The binder covers a patch of short beta strands and neighbouring loops on a cadherin-like beta sandwich domain-containing protein from Eubacteriales. It is a largely polar surface, with exposed backbone groups and a few hydrophobic side chains, and the binder is a helical miniprotein of 80 residues. All structures here are computed, so every effect on binding is a prediction rather than a measurement.

Target sequence: MCWYGGKLISGSQLTGLAIGALALNPSFNPDVLSYTAETSNKSNVIKATTDDDVSVDVTLTNANHSNTPVTNGAAVTWSAGENVLTFTVKAENAAVTTYTVTVNKS

Starting binder: MSPTERAEFEANLEQRLFGLQLTKEAALQNSDAALEELEDDLRQTEEEAAKEGDPNSVDAILVREMRRVLRIIRRRRAAA

Predicted structure:
């Protein structure tokens, strides 16, 4: 059983989120479900972390892909413009939380 | 700095250092894509730090760390 900010971290929350070293807007908080990031990079390694009993699946939607699975921990190549990553986080008890990160590539 | 501003600074820095560590690990395992990503991350972060002009900002701290990490990776590759 883990604590974060005086709350019990249980169910279907991320404990960490990275899109390479890009700033997230707002800054990562397990209670915030929607983020943006800006980049001119070709690609970034992406990673979401959870407690041991929690899983995460990641998909990408952009001009070239639709709800396309991506590997958590792998590099993602950005299309110009909007790239939406969707992190579907599932607890053992079947609770589901969905986080989104919109990466805007210039 | 207010407590809210400090918490946001620390969260931003912690999250971005986590991402840098992952990219560093991939580049040390000979991923050319991860090395290119790190070079691009540095370029982008240098631009943001220059706009801010604050040597103690999150971006300025990250620039210094990214430069250090790149030196390690480049020396490893030159010795191979």
């Amino acid at each position: 059983m883990c604590w974060y900010g005086g709350k019990l971290i249980s169910g279907s929350q991320l404990t960490g989120l990275a899109i390479g070293a890009l700033a997230l807007n707002p800054s990562f908080n397990p209670d915030v479900l929607s983020y943006t990031a800006e980049t001119s990079n070709k690609s970034n390694v992406i990673k979401a972390t959870t407690d041991d009993d929690v899983s995460v699946d990641v998909t990408l939607t952009n001009a070239n892909h639709s709800n396309t699975p991506v590997t958590n921990g792998a590099a993602v190549t950005w299309s110009a413009g909007e790239n939406v990553l969707t992190f579907t986080v599932k607890a053992e008890n079947a609770a589901v939380t969905t986080y989104t990160v919109t990466v805007n590539k210039s | 700095m207010s407590p809210t501003e400090r918490a946001e600074f620390e969260a931003n820095l912690e999250q971005r250092l986590f991402g840098l560590q992952l990219t560093k690990e991939a580049a040390l395992q000979n991923s050319d894509a991860a090395l290119e990503e790190l070079e691009d991350d540095l370029r982008q972060t240098e631009e943001e730090a220059a706009k801010e002009g604050d040597p103690n900002s999150v971006d300025a701290i990250l620039v210094r760390e990214m430069r250090r990490v790149l030196r390690i990776i480049r020396r490893r590759r030159a010795a191979a």

Binder helix 1 lays Q15 and R16 against the target loop from A21 to F28, while its F18 and L22 rest on the strands carrying target A18, K47 and T49. Helix 2 follows the target from E38 to V45. Each variant is compared with the parent sequence, meaning the best design up to that point.

## Variant 1: E37Q

Binder E37, on helix 2, lies against target N44 and hydrogen bonds to it and to the V45 backbone. The amide version is predicted to bind more weakly and is set aside. Q37 keeps the V45 bond but trades its bond to N44 for one to target S43. Removing the charge while keeping the length apparently does not help.

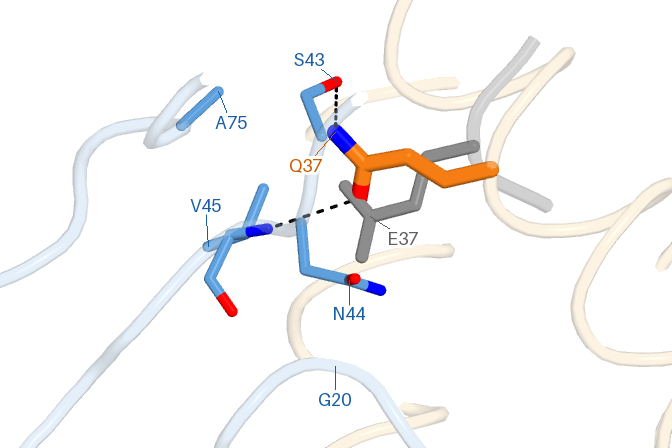
Binder edit E37Q, with the old side chain gray, the new one orange, and target residues including S43, N44 and V45 blue. Throughout, dashed lines are the polar contacts of just the one model drawn; the description keeps to bonds found in a majority of the models.

## Variant 2: Q15K

On helix 1, Q15 hydrogen bonds to the backbone of target L22 and rests against L24 and F28. Lysine is computed to be strongly unfavorable, so Q15 stays. The variant cannot be placed reliably on the target. An amide both donates and accepts hydrogen bonds, which probably suits this partly hydrophobic site better than a charged group that only donates.

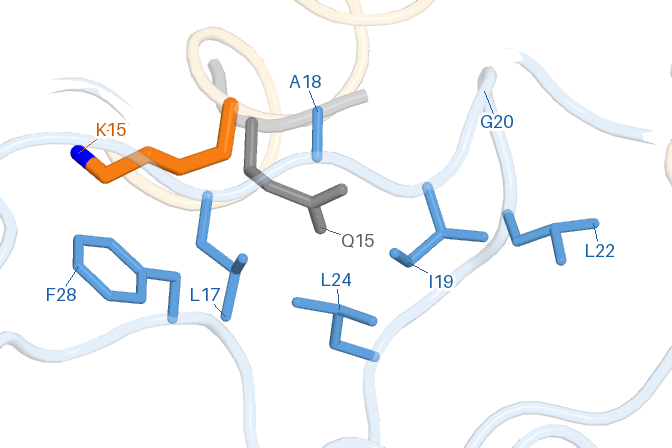
Binder edit Q15K beside target L22, L24 and F28.

## Variant 3: E37A

This edit cuts back the glutamate that bonds to target N44 and the V45 backbone. The modelled interaction gets stronger, and E37A enters the parent sequence. A37 only grazes target N41, S43 and N44, but binder D40 and D41 gain hydrogen bonds to the backbones of target K42 and A21, respectively. Binder F18 also exchanges target K47 for L17. A small side chain may let helix 2 settle into a better position.

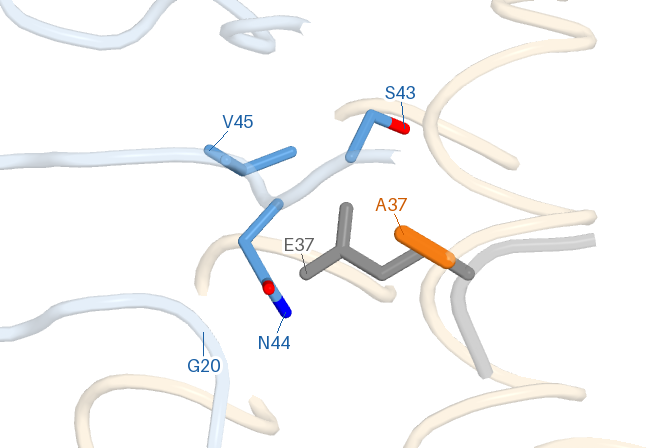
Binder edit E37A with target G20, S43, N44 and V45.

## Variant 4: Q44K

Further along helix 2, Q44 lies against target T39 and hydrogen bonds to it and to the backbones of E38 and S40. Lysine is predicted to be deleterious and is not kept. K44 finds no lasting partner, and binder R16 and D40 lose their packing against target A21 and N41, respectively. The likely cost is giving up the amide's hydrogen bonds with none to replace them.

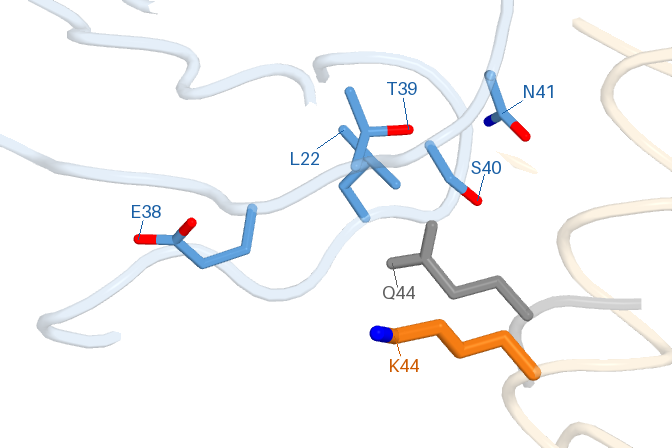
Binder edit Q44K near target E38, T39 and S40.

## Variant 5: A37V

The parent's A37 makes only glancing contact with target N41, S43 and N44. With valine the modelled interaction gets weaker, so alanine remains. V37 sits against target S43, but binder D41 loses its bond to the target A21 backbone, and binder F18 returns from target L17 to K47. The branched side chain seems to undo part of the adjustment that alanine allows, and it also favors helices less.

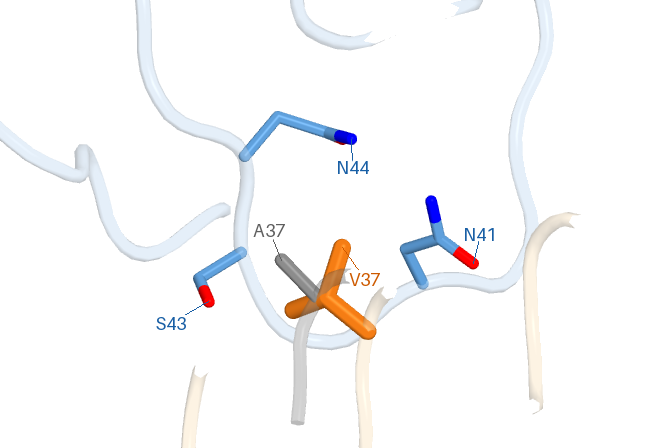
Binder edit A37V facing target N41, S43 and N44.

## Variant 6: D40R

Binder D40, on helix 2, touches target N41 and hydrogen bonds to the K42 backbone. The arginine variant is predicted to bind much more weakly and is dropped. No dependable binding mode emerges. Arginine cannot accept a backbone hydrogen bond as aspartate can, and its positive charge near target K42 may add to the cost.

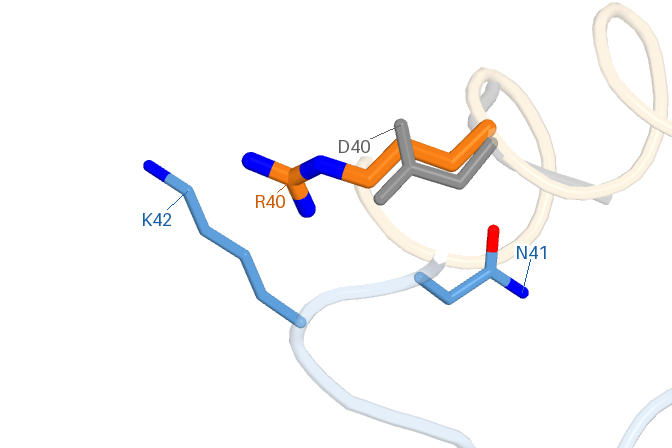
Binder edit D40R next to target N41 and K42.

## Variant 7: Q29G+D41S

Q29 on helix 1 has no persistent contact with the target, whereas D41 on helix 2 hydrogen bonds to target N41, N44 and the A21 backbone. The pair is computed to be favorable, and both edits join the parent sequence. G29 likewise has no partner, while S41 bonds only to target N41, through both side chain and backbone. Binder F18 loses touch with target L17. A small neutral group may be easier to bury than a carboxylate, though neither edit is tested alone.

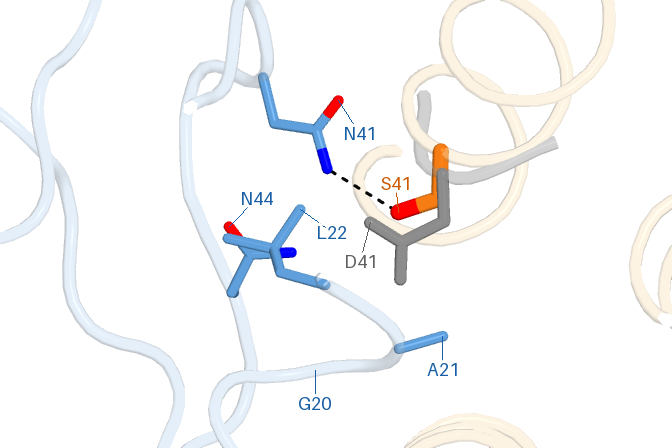
Binder edit D41S among target A21, N41 and N44.

## Variant 8: A37T+M66W

Binder A37 brushes target N41, S43 and N44, and M66 on helix 3 just reaches target A21. Together these edits are predicted to be strongly deleterious, and neither is kept. T37 hydrogen bonds to target S43 and touches N44, and W66 lies on target A21, but binder D40 loses its hold on target N41 and K42. The new contacts may displace a more valuable one, although either edit could be responsible.

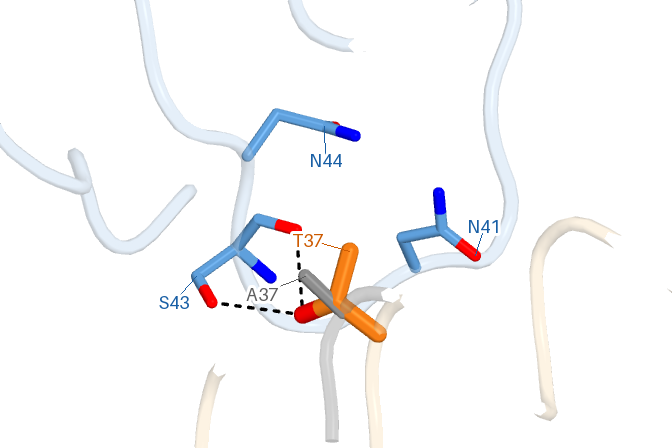
Binder edit A37T with target N41, S43 and N44.

## Variant 9: Q15L+E36Y

In the parent, Q15 bonds to the target L22 backbone and touches L24, while E36 on helix 2 skims target K42. The modelled interaction gets much weaker, leaving the parent unchanged. The variant has no well-defined placement. Leucine's inability to form side-chain hydrogen bonds is a plausible cause, in keeping with a need for the amide, but the tyrosine may contribute.

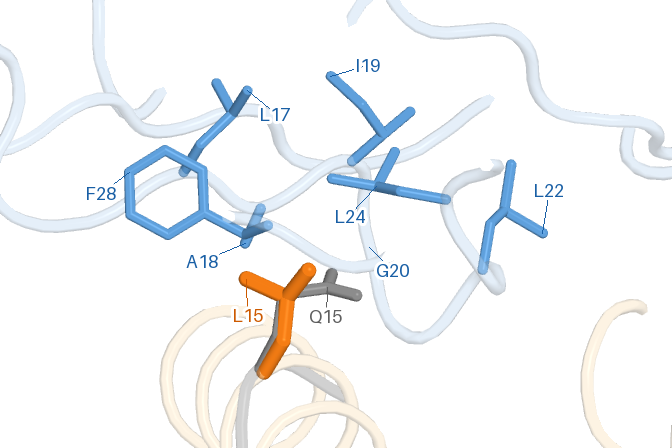
Binder edit Q15L, laid onto the earlier design's pose, near target L22, L24 and F28.

## Variant 10: D40W

Tryptophan replaces the aspartate that contacts target N41 and bonds to the K42 backbone. This edit is computed to be highly unfavorable, and D40 stays. The model cannot settle on a bound arrangement. Since a neutral residue fares poorly as well as arginine, charge repulsion is unlikely to be the whole explanation: both add bulk and remove a short hydrogen bond acceptor.

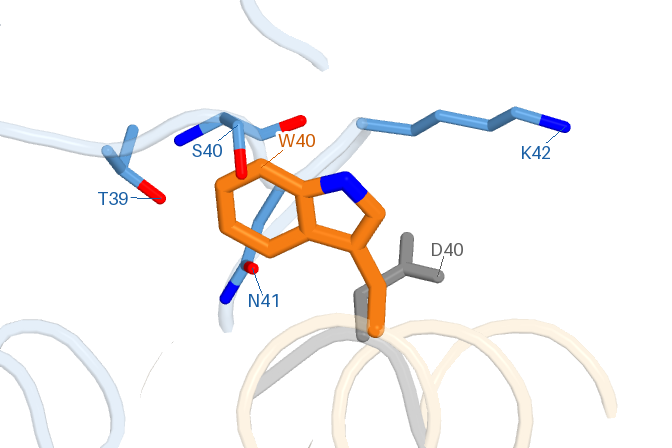
Binder edit D40W, superimposed on the earlier design's pose, with target T39, S40, N41 and K42.

## Variant 11: E8Q+D40K

E8, early in helix 1, lightly touches target S27, and binder D40 engages target N41 and the K42 backbone. This variant is predicted to bind far more weakly, so both edits are discarded. Its position on the target is uncertain. D40K is the likelier cause given the other replacements there, but the effect of E8Q cannot be separated out.

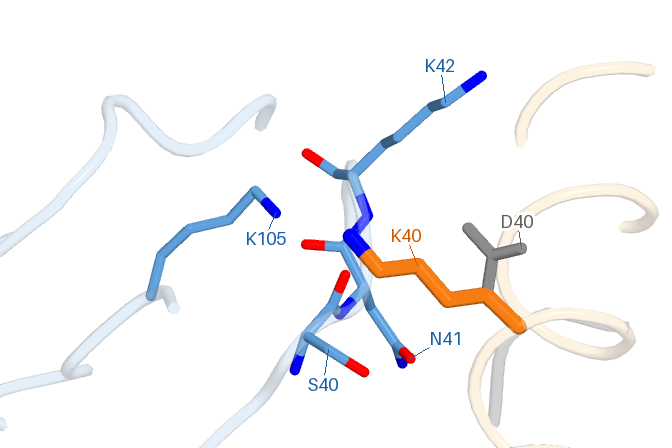
Binder edit D40K, placed on the earlier design's pose, with target N41, K42 and K105.

## Variant 12: A11S+R16H

On helix 1, A11 grazes target S27 and F28, while R16 stretches across target A21, L22 and A23 and bonds to the A21 backbone. The combination is predicted to be highly deleterious and is not carried forward. There is no trustworthy complex from which to read contacts. Histidine probably lacks the reach to follow the loop as arginine does, though the serine may also matter.

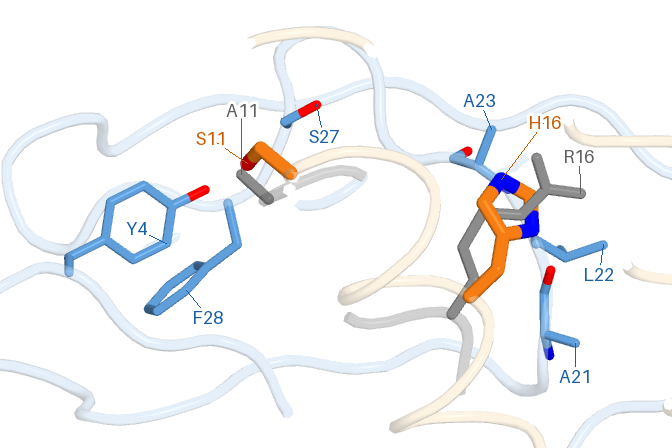
Binder edits R16H and A11S with target A21, L22, A23, S27 and F28.

## Variant 13: E8N

Binder E8 sits at the rim of the interface, just within reach of target S27. Asparagine is computed to be unfavorable, and the parent keeps E8. N8 makes the same marginal contact, so the interface does not explain the result. Asparagine's lower helix propensity is one possibility.

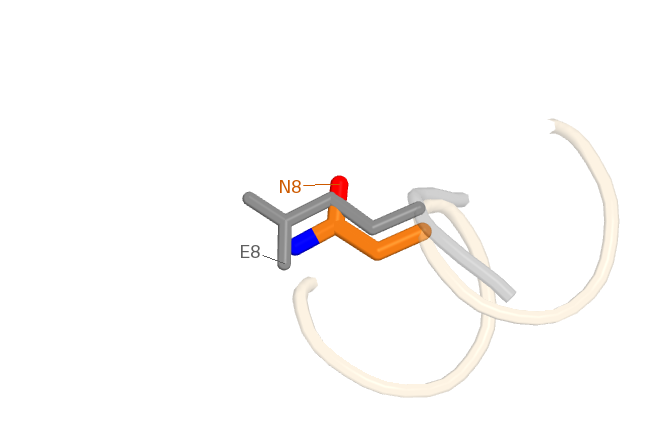
Binder edit E8N, with no target residue close enough to be drawn.

## Variant 14: Q44N

This edit removes one methylene from the glutamine that bonds to target T39 and the backbones of E38 and S40. The variant is predicted to bind much more tightly and becomes the parent sequence. Binder N44 now hydrogen bonds to target N41, and helix 1 adjusts too. Its Q15 exchanges the backbone of target L22 for those of L17 and F28, and its F18 leaves target T49 for G16. Binder D40 stops packing against target N41 but keeps its backbone bond. The shorter amide may allow a better fit across both helices.

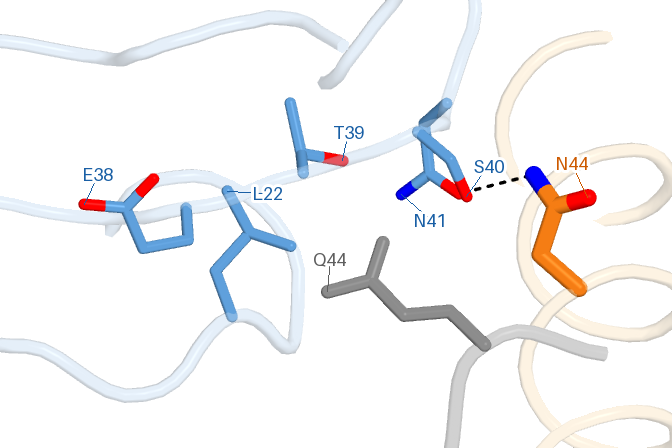
Binder edit Q44N beside target E38, T39, S40 and N41.

## Variant 15: A34I

A34 on helix 2 makes slight contact with target V45 and A75. With isoleucine the modelled interaction gets far weaker, so alanine is retained. I34 rests on target V45 and no other contact changes, which leaves the size of the effect unexplained. The gap may simply be too narrow for a bulky, branched residue.

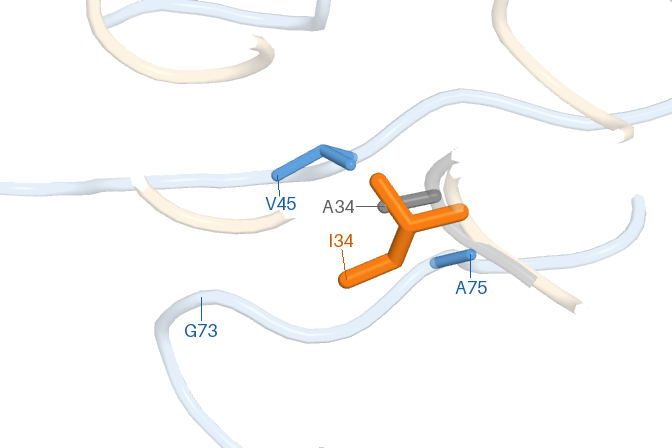
Binder edit A34I opposite target V45, G73 and A75.

## Variant 16: A26L

From helix 1, A26 sits against target V45. Leucine is predicted to be deleterious and is not adopted. L26 keeps that contact and reaches target G73, but binder T23 loses its own contact with V45. The larger side chain may hold its neighbour away from the strand.

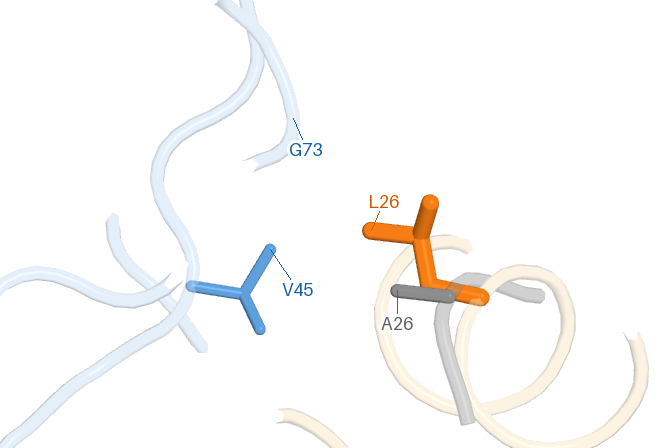
Binder edit A26L near target V45 and G73.

## Variant 17: L22V+R43V

Binder L22 on helix 1 leans on target K47, while R43 on helix 2 has no stable partner on the target. The pair is predicted to be neutral, and the parent sequence stands. V22 still meets target K47, and V43 makes no lasting contact. Both positions appear to tolerate valine, unless opposing effects cancel.

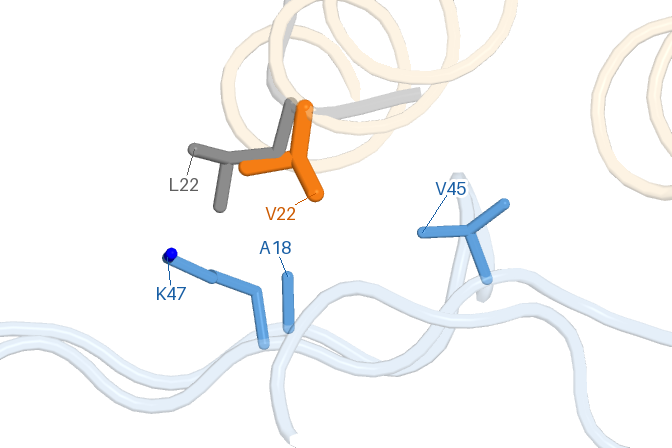
Binder edit L22V with target A18, V45 and K47.

## The resulting design

The best design overall is variant 14, which carries Q29G+E37A+D41S+Q44N. It is predicted to bind much more tightly than the starting binder, and its interface is modelled with confidence.

Final sequence: MSPTERAEFEANLEQRLFGLQLTKEAALGNSDAALEALEDSLRNTEEEAAKEGDPNSVDAILVREMRRVLRIIRRRRAAA

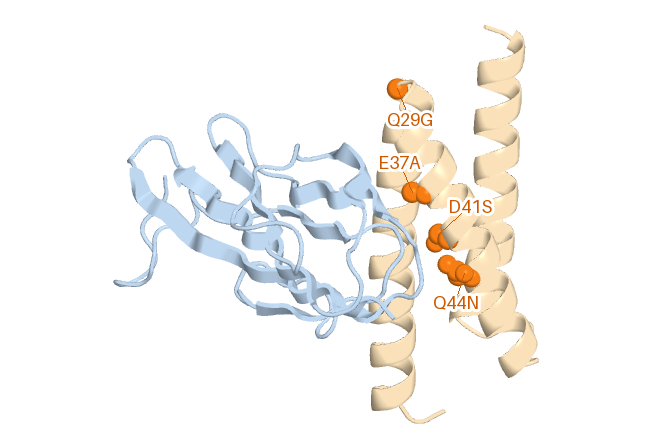
The whole final complex, with the target pale blue, the binder pale orange and the side chains that differ from the start as orange spheres.

## What this target wants from a binder

The predictions favor side chains that hydrogen bond to the target's exposed backbone. On helix 1, that means a glutamine at 15 bridging target L17 and F28, and probably an arginine at 16 lying along target A21 to A23, although R16 is changed only within a pair. The same helix supplies packing, with F18 on target G16 and A18, leucine or valine at 22 on target K47, and T23 and A26 on target V45.

On helix 2, the predictions favor short polar residues. Aspartate at 40 bonds to the target K42 backbone, and asparagine at 44 bonds to target N41. Serine at 41 fits this pattern, though its predicted benefit cannot be separated from that of Q29G.

Where the helices approach the target strand from S43 to V45, alanine is the preferred residue among those tried at binder positions 26, 34 and 37. The models argue against extra bulk there even when it adds contacts, against lysine at binder positions 15 and 44, and against large or positively charged replacements for binder D40.